A minibinder against pyrimidine dimer DNA glycosylase

The binder covers a largely helical surface of pyrimidine dimer DNA glycosylase, a DNA repair enzyme. The patch has a nonpolar center with positively charged side chains at both ends.

Target sequence: MRMWLVPPSHMCRKHLLGEHVELHMLLGTLKKGKSITGFLSGGLIDPCRMYKRHGELVREMERRGYAHNSPLTEEECTEALRDYDCSTAHIDINANALELRRRCRECARLIPPEAVQS

Starting binder, 67 residues: QNELHLSLAKYFMEALELFREEEDENFDRLEEAIEKYYYATRAGASKEELDRLFDETIKAFKEFLDQ

The two are predicted to dock like this:
């Protein structure tokens, strides 16, 4: 599971829809009480940003005309995270943007060079 | 519980259709995992079986999305 946190408009269709799926998987994993420690230590997820990020992805999906019914409510996220310490996550968004440009030709076209600094 | 798994399985079936036209060798594995999970939720499989099938679906998505 991985949260990119790159501006959704900079992500190709596959990566945009992919991160949307990964947030639902993250919520499901949390609701099952399964450990997420490996994803946290790898800098891959920030669970406390899940609800806000989901909304960002949905707004871009709507702008592009990707229709689907996939509610993810603030109440669900709050309950799933009630015992989670939000200070334990760290995501390097610039590193994520670099990785998207490296692995994906379409994301490389969408992410302007000035959005990635180093 | 069953409500959690049913809602997740329905979501995964919808997501599968969004990815169907992607030319990807891992799509068939993803389709198989999602369908198995979905039909098991509809059949009222045990919590333990549904937890296992959810984890298998996550693994299939990881293989599909991480290439």
């Amino acid at each position: 599971m991985r949260m990119w946190l790159v501006p959704p408009s900079h992500m190709c269709r596959k990566h945009l829809l992919g991160e949307h799926v990964e947030l639902h998987m993250l919520l499901g994993t949390l609701k099952k009480g399964k450990s997420i420690t490996g994803f946290l230590s790898g800098g891959l997820i920030d669970p406390c940003r899940m609800y806000k990020r989901h909304g960002e992805l949905v707004r871009e999906m709507e702008r592009r005309g990707y229709a689907h019914n996939s509610p993810l409510t603030e109440e669900e996220c709050t309950e799933a995270l009630r015992d989670y310490d939000c200070s334990t996550a760290h995501i390097d968004i610039n590193a994520n943007a670099l990785e998207l440009r490296r692995r994906c030709r379409e994301c490389a076209r969408l992410i302007p060079p000035e959005a990635v600094q180093s | 519980q069953n409500e959690l798994h049913l809602s997740l399985a329905k979501y995964f079936m919808e997501a599968l259709e969004l990815f169907r036209e992607e030319e990807d060798e891992n799509f068939d594995r993803l389709e198989e995992a999602i369908e198995k999970y979905y039909y098991a939720t509809r059949a009222g499989a045990s919590k333990e079986e549904l937890d296992r099938l959810f984890d298998e679906t996550i693994k299939a998505f990881k293989e599909f999305l991480d290439q």

The binder's helices 1 and 3 lie across the target's Leu17, Gly18, Val21, Met25 and Gly28, between its Arg13 and Lys14 at one end and its Lys31, Lys32 and Lys34 at the other. Every edit is made to the binder. All structures and outcomes here are computer predictions, with no measurement behind them.

1. Phe19His changes a helix 1 residue resting on the target's Lys14, Leu17 and Val21, and Asp51Arg a helix 3 residue whose backbone hydrogen-bonds to target Lys32. The design ranks far lower than the start. His19 reaches only Leu17, and Arg51 loses the hydrogen bond. Reduced nonpolar cover and a positive charge beside lysine may both contribute.

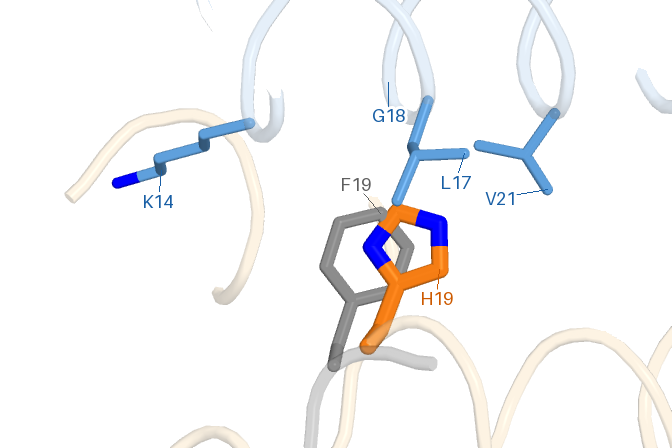
Phe19His beside target Lys14, Leu17, Gly18 and Val21, with the old side chain gray, the new one orange and target residues blue. Here and below, any dashes link polar atoms that lie close in one sampled model; the discussion ignores those that don't recur across predictions.

2. Leu8Thr, Leu18Phe and Phe19Asp alter helix 1 residues that contact, respectively, the target's Gly28, its Arg13 and Leu17, and its Lys14, Leu17 and Val21. Predicted binding is much weaker. No reliable bound structure emerges, so contacts cannot explain the result, although aspartate would plausibly suit the nonpolar patch poorly.

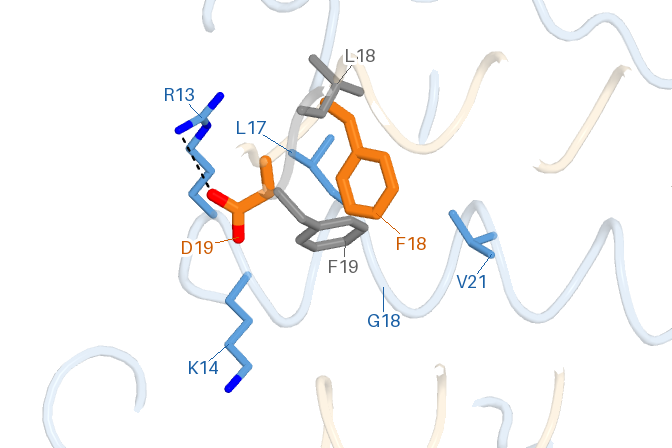
Leu18Phe and Phe19Asp near target Arg13, Lys14, Leu17, Gly18 and Val21.

3. Glu22Phe replaces a loop residue that grazes target Lys14, and Phe61His a helix 3 ring lying on target Val21 and Met25. The pair is computed to be favorable and becomes the running best. Phe22 lies against the target's Arg13 and Lys14, probably using their aliphatic stems. His61 keeps the old contacts, adds target Gly18 and hydrogen-bonds to target Glu22, which phenylalanine's side chain cannot do. Either edit could supply the gain.

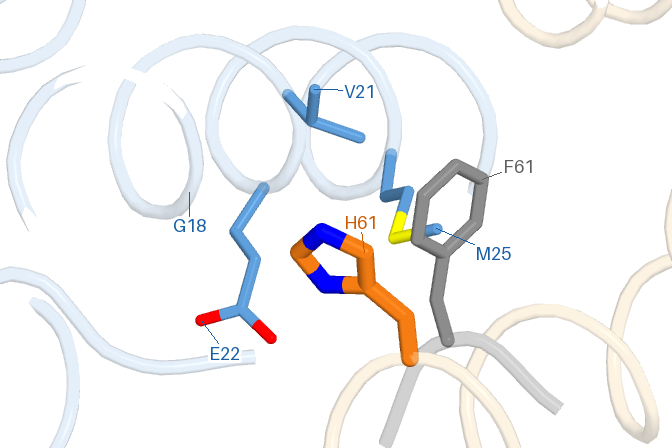
Phe61His with target Gly18, Val21, Glu22 and Met25.

4. Leu8Val and Phe12Arg change residues covering the target's Gly28 and its Val21 and Met25, while Glu21Lys changes a loop residue salt-bridged to target Arg13. Predicted affinity decreases sharply. The binder cannot be placed with confidence, but a charge in the nonpolar center and a reversed charge beside arginine are both plausible causes.

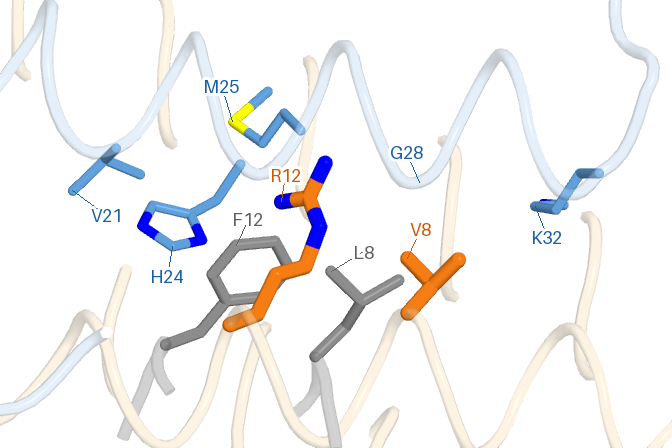
Leu8Val and Phe12Arg near target Val21, His24, Met25, Gly28 and Lys32.

5. Tyr11Lys replaces a helix 1 ring that touches the target's His20, Val21, His24 and Ser70, hydrogen-bonding to the first two. Glu14His changes a residue with no lasting contact. The result is inferior by the score. Lys11 hydrogen-bonds to the target's His24 and Pro71 backbone but leaves His20 and Val21, while His14 only brushes target Asn69. The new bonds apparently cannot replace a broad ring.

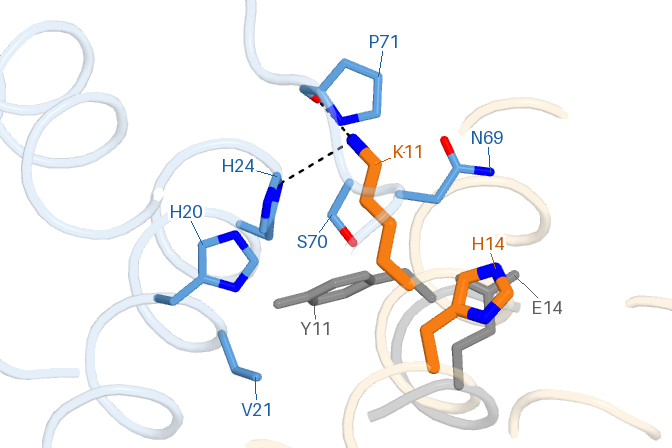
Tyr11Lys and Glu14His with target His20, Val21, His24, Asn69, Ser70 and Pro71.

6. Ala15Leu and Gln67Arg alter residues that just reach target Val21 and Lys14, respectively, and Phe54His alters a helix 3 ring spanning target Met25, Gly28 and Lys32. The combination is computed to be strongly unfavorable. Leu15 settles against Val21, but His54 retains only a hydrogen bond to Lys32, and Arg67 brings positive charge near Lys14. Lost packing and repulsion probably outweigh the added contact.

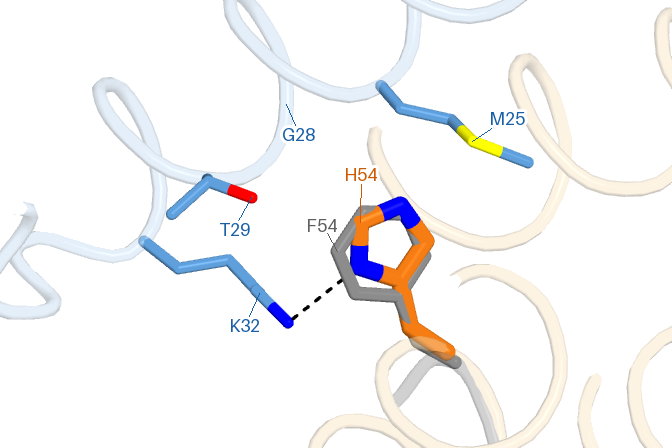
Phe54His with target Met25, Gly28, Thr29 and Lys32.

7. Leu4Ile changes a contact with target Lys31, Phe19His one with target Leu17, Gly18 and Val21, and Ile58Val a helix 3 contact with target Met1 and Met25. This design ranks lower. Ile4 adds target Lys32, but His19 again holds only Leu17, and Val58 no longer reaches Met1. Thinner nonpolar packing is the likely cost.

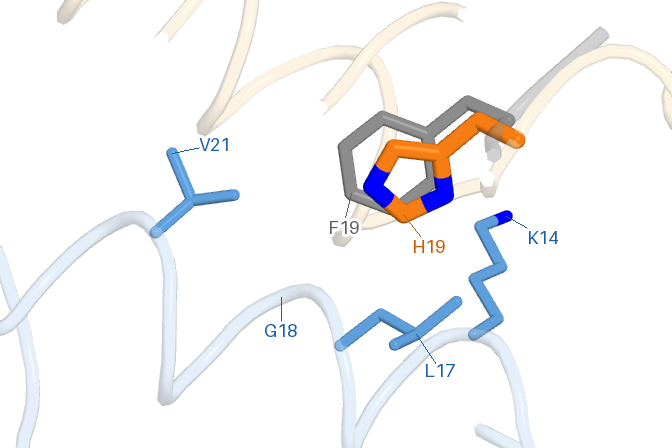
Phe19His near target Lys14, Leu17, Gly18 and Val21.

8. Tyr11Thr shortens the residue against the target's His20, Val21, His24 and Ser70, and Ile58Ala the one against its Met1 and Met25. Predicted binding is weaker. Thr11 keeps only His24 and Ser70, and Ala58 only Met25. Binder Glu14 gains a hydrogen bond to the target's Asn69 backbone, seemingly too little to offset the lost bulk.

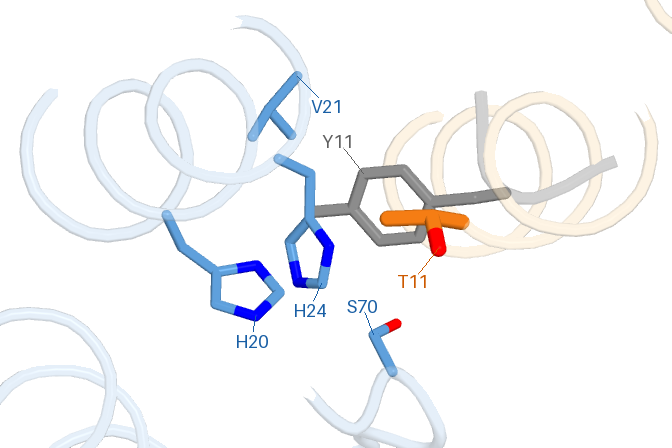
Tyr11Thr with target His20, Val21, His24 and Ser70.

9. Glu21Lys reverses the charge paired with target Arg13, and Ile58Val trims the side chain touching target Met1 and Met25. The score finds this far inferior. Lys21 faces Arg13 with like charge, binder Phe22 loses that arginine, and Val58 loses Met1. Design 7 also carried Val58 and fell less, which points to repulsion without isolating it.

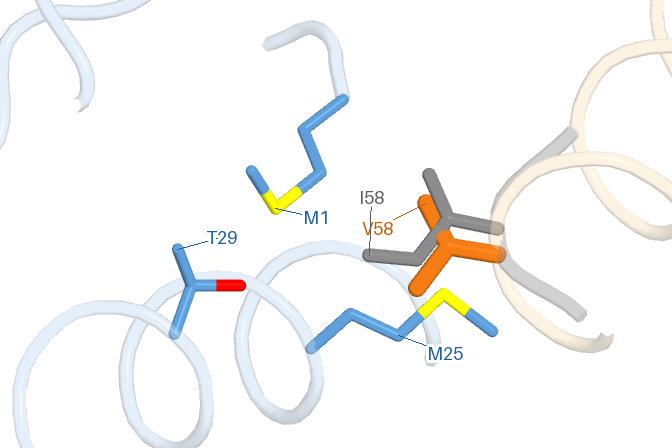
Ile58Val with target Met1, Met25 and Thr29.

10. Phe12Ile replaces the ring on target Val21 and Met25, and Ile58Thr the residue on target Met1 and Met25. A large decrease in predicted affinity follows. Each new side chain keeps only Met25, and binder Tyr11 loses its hydrogen bonds to the target's His20 and Val21. The center of the patch appears to need larger nonpolar groups.

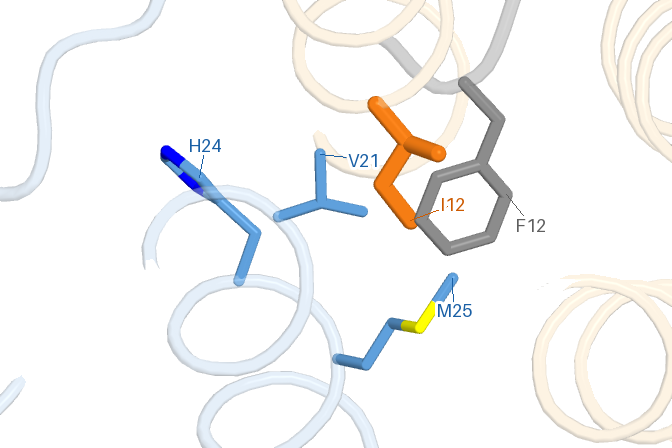
Phe12Ile with target Val21, His24 and Met25.

11. Tyr11Phe removes the hydroxyl from the ring bonded to target His20 and Val21. Leu18Met changes a contact with target Arg13 and Leu17, and Thr57Ile a glancing helix 3 contact with target Met25. The design ranks higher, and all three edits carry forward. Phe11 gives up the hydrogen bonds but keeps all four packing partners, suggesting that the ring matters more than the hydroxyl. Met18 and Ile57 touch what their predecessors did, so the contacts leave the gain unexplained.

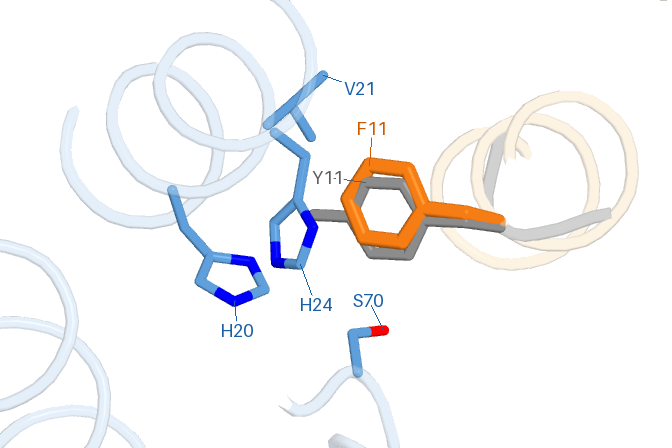
Tyr11Phe with target His20, Val21, His24 and Ser70.

12. His5Asn changes a helix 1 residue that skims target Lys32. Leu65Met changes a helix 3 residue lying on target Lys14 and Gly18, with a backbone hydrogen bond to target Arg103. Predicted binding is stronger, making this the running best. Asn5 hydrogen-bonds to Lys32, Met65 loses the Arg103 bond but adds target His15, and binder Phe54 gains target Gly28 and Thr29. A polar partner for lysine and a flexible nonpolar chain may both help.

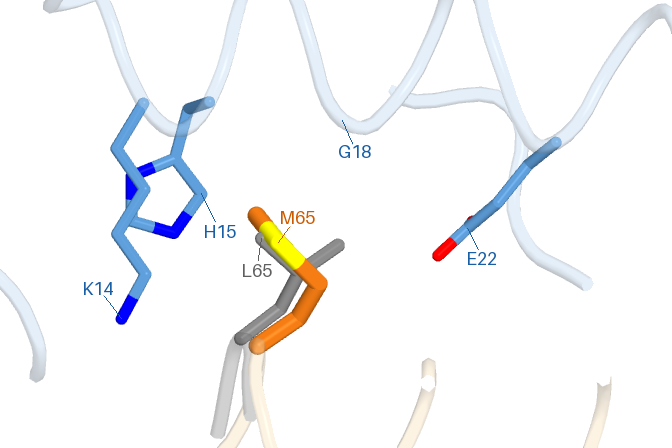
Leu65Met with target Lys14, His15, Gly18 and Glu22.

13. Asp51Ser removes a carboxylate now paired with target Lys32, and Phe54Arg a ring covering target Met25, Gly28, Thr29 and Lys32. These edits are computed to be unfavorable. Ser51 merely brushes target Lys34, Arg54 contacts only the like-charged Lys32, and binder Asn5 loses its hydrogen bond. Both charge matching and packing seem to suffer.

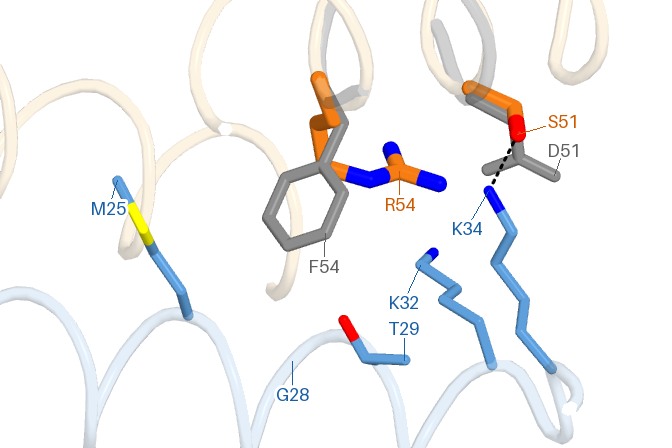
Asp51Ser and Phe54Arg with target Met25, Gly28, Thr29, Lys32 and Lys34.

14. Phe22Tyr adds a hydroxyl to the ring on target Arg13 and Lys14, and Asp66Tyr replaces a helix 3 residue salt-bridged to target Arg103. Predicted affinity is about the same, and neither edit is kept. The binder's Tyr22 hydrogen-bonds to Arg13, while its Tyr66 rests on Arg103 and hydrogen-bonds to the target's Trp4 and Glu22. These gains may simply balance the lost salt bridge.

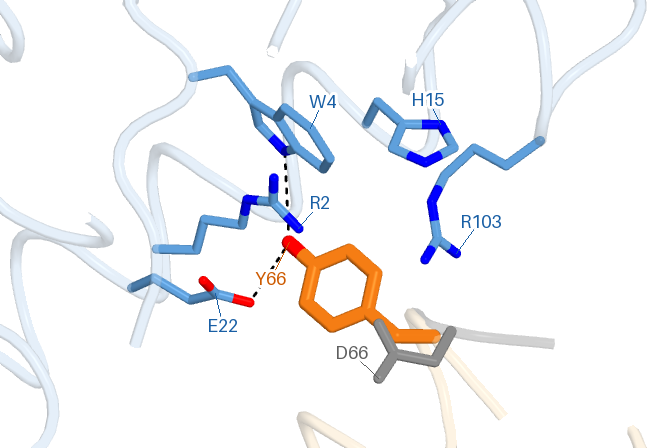
Asp66Tyr with target Arg2, Trp4, His15, Glu22 and Arg103.

15. Phe19Trp enlarges the ring on target Leu17, Gly18 and Val21. Tyr37Asp changes a helix 2 residue that hardly reaches target Lys32, and Met65Lys a contact with target Lys14, His15 and Gly18. The design ranks much lower. Trp19 loses Gly18, and Asp37 makes no stable contact. Lys65 forms a salt bridge with target Glu22 but leaves Lys14 and approaches target Arg103. Poor ring fit and repulsion are possible causes.

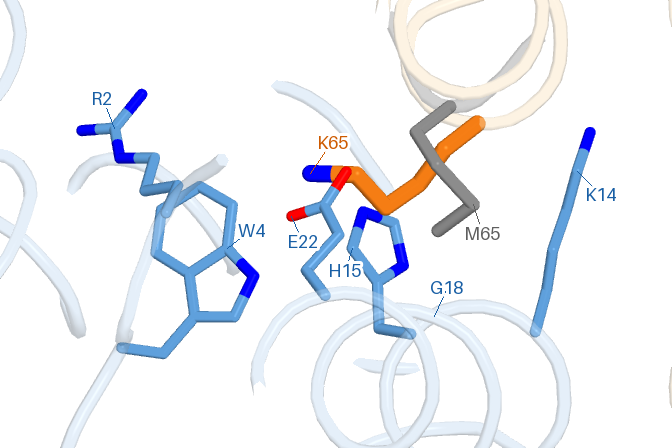
Met65Lys with target Arg2, Trp4, Lys14, His15, Gly18 and Glu22.

16. Asp55Glu lengthens a helix 3 residue salt-bridged to target Lys34, and Gln67Tyr replaces the terminal residue, which grazes target Lys14. The score is essentially unchanged, and the running best stands. Glu55 scarcely reaches Lys34, and Tyr67 has no persistent partner, suggesting that these peripheral contacts contribute little.

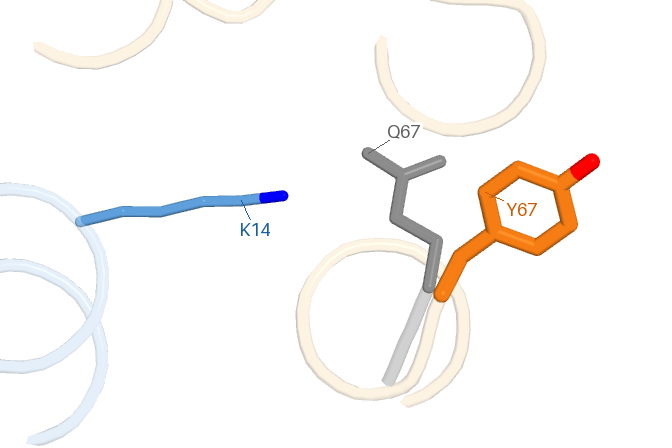
Gln67Tyr near target Lys14.

The best overall is design 12, which carries His5Asn, Tyr11Phe, Leu18Met, Glu22Phe, Thr57Ile, Phe61His and Leu65Met. It ranks far higher than the start, and its interface is predicted with confidence.

Final binder: QNELNLSLAKFFMEALEMFREFEDENFDRLEEAIEKYYYATRAGASKEELDRLFDEIIKAHKEFMDQ

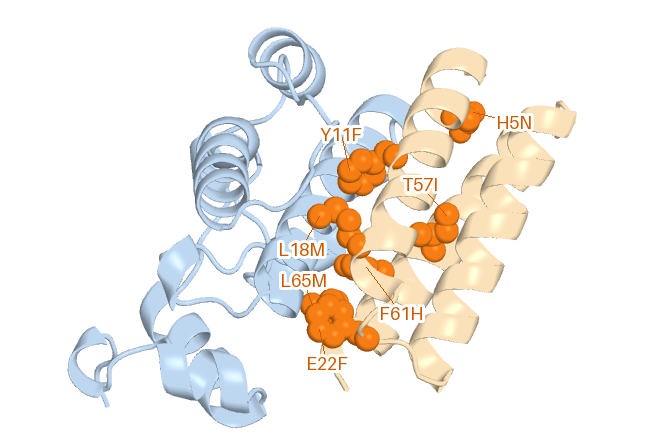
The final complex, with the target pale blue, the binder pale orange and side chains that differ from the start as orange spheres.

The predictions favor a nonpolar binder face over the target's Leu17, Gly18, Val21, Met25 and Gly28, built from phenylalanine at binder positions 12, 19 and 54, leucine at 8 and isoleucine at 58. They also favor a ring at 11 against target His20 and His24, another at 22 against target Arg13 and Lys14, and methionine at 65 beside target His15. Polar groups fit where they have partners: binder His61 with target Glu22, binder Asn5 and Asp51 with target Lys32, and binder Glu21 with target Arg13.

Because edits were made in groups, each preference is an inference. The predictions argue against shrinking the central side chains or making them polar, against enlarging position 19 to tryptophan, and against placing positive charge beside the target's Arg13, Lys14, Lys32 or Arg103.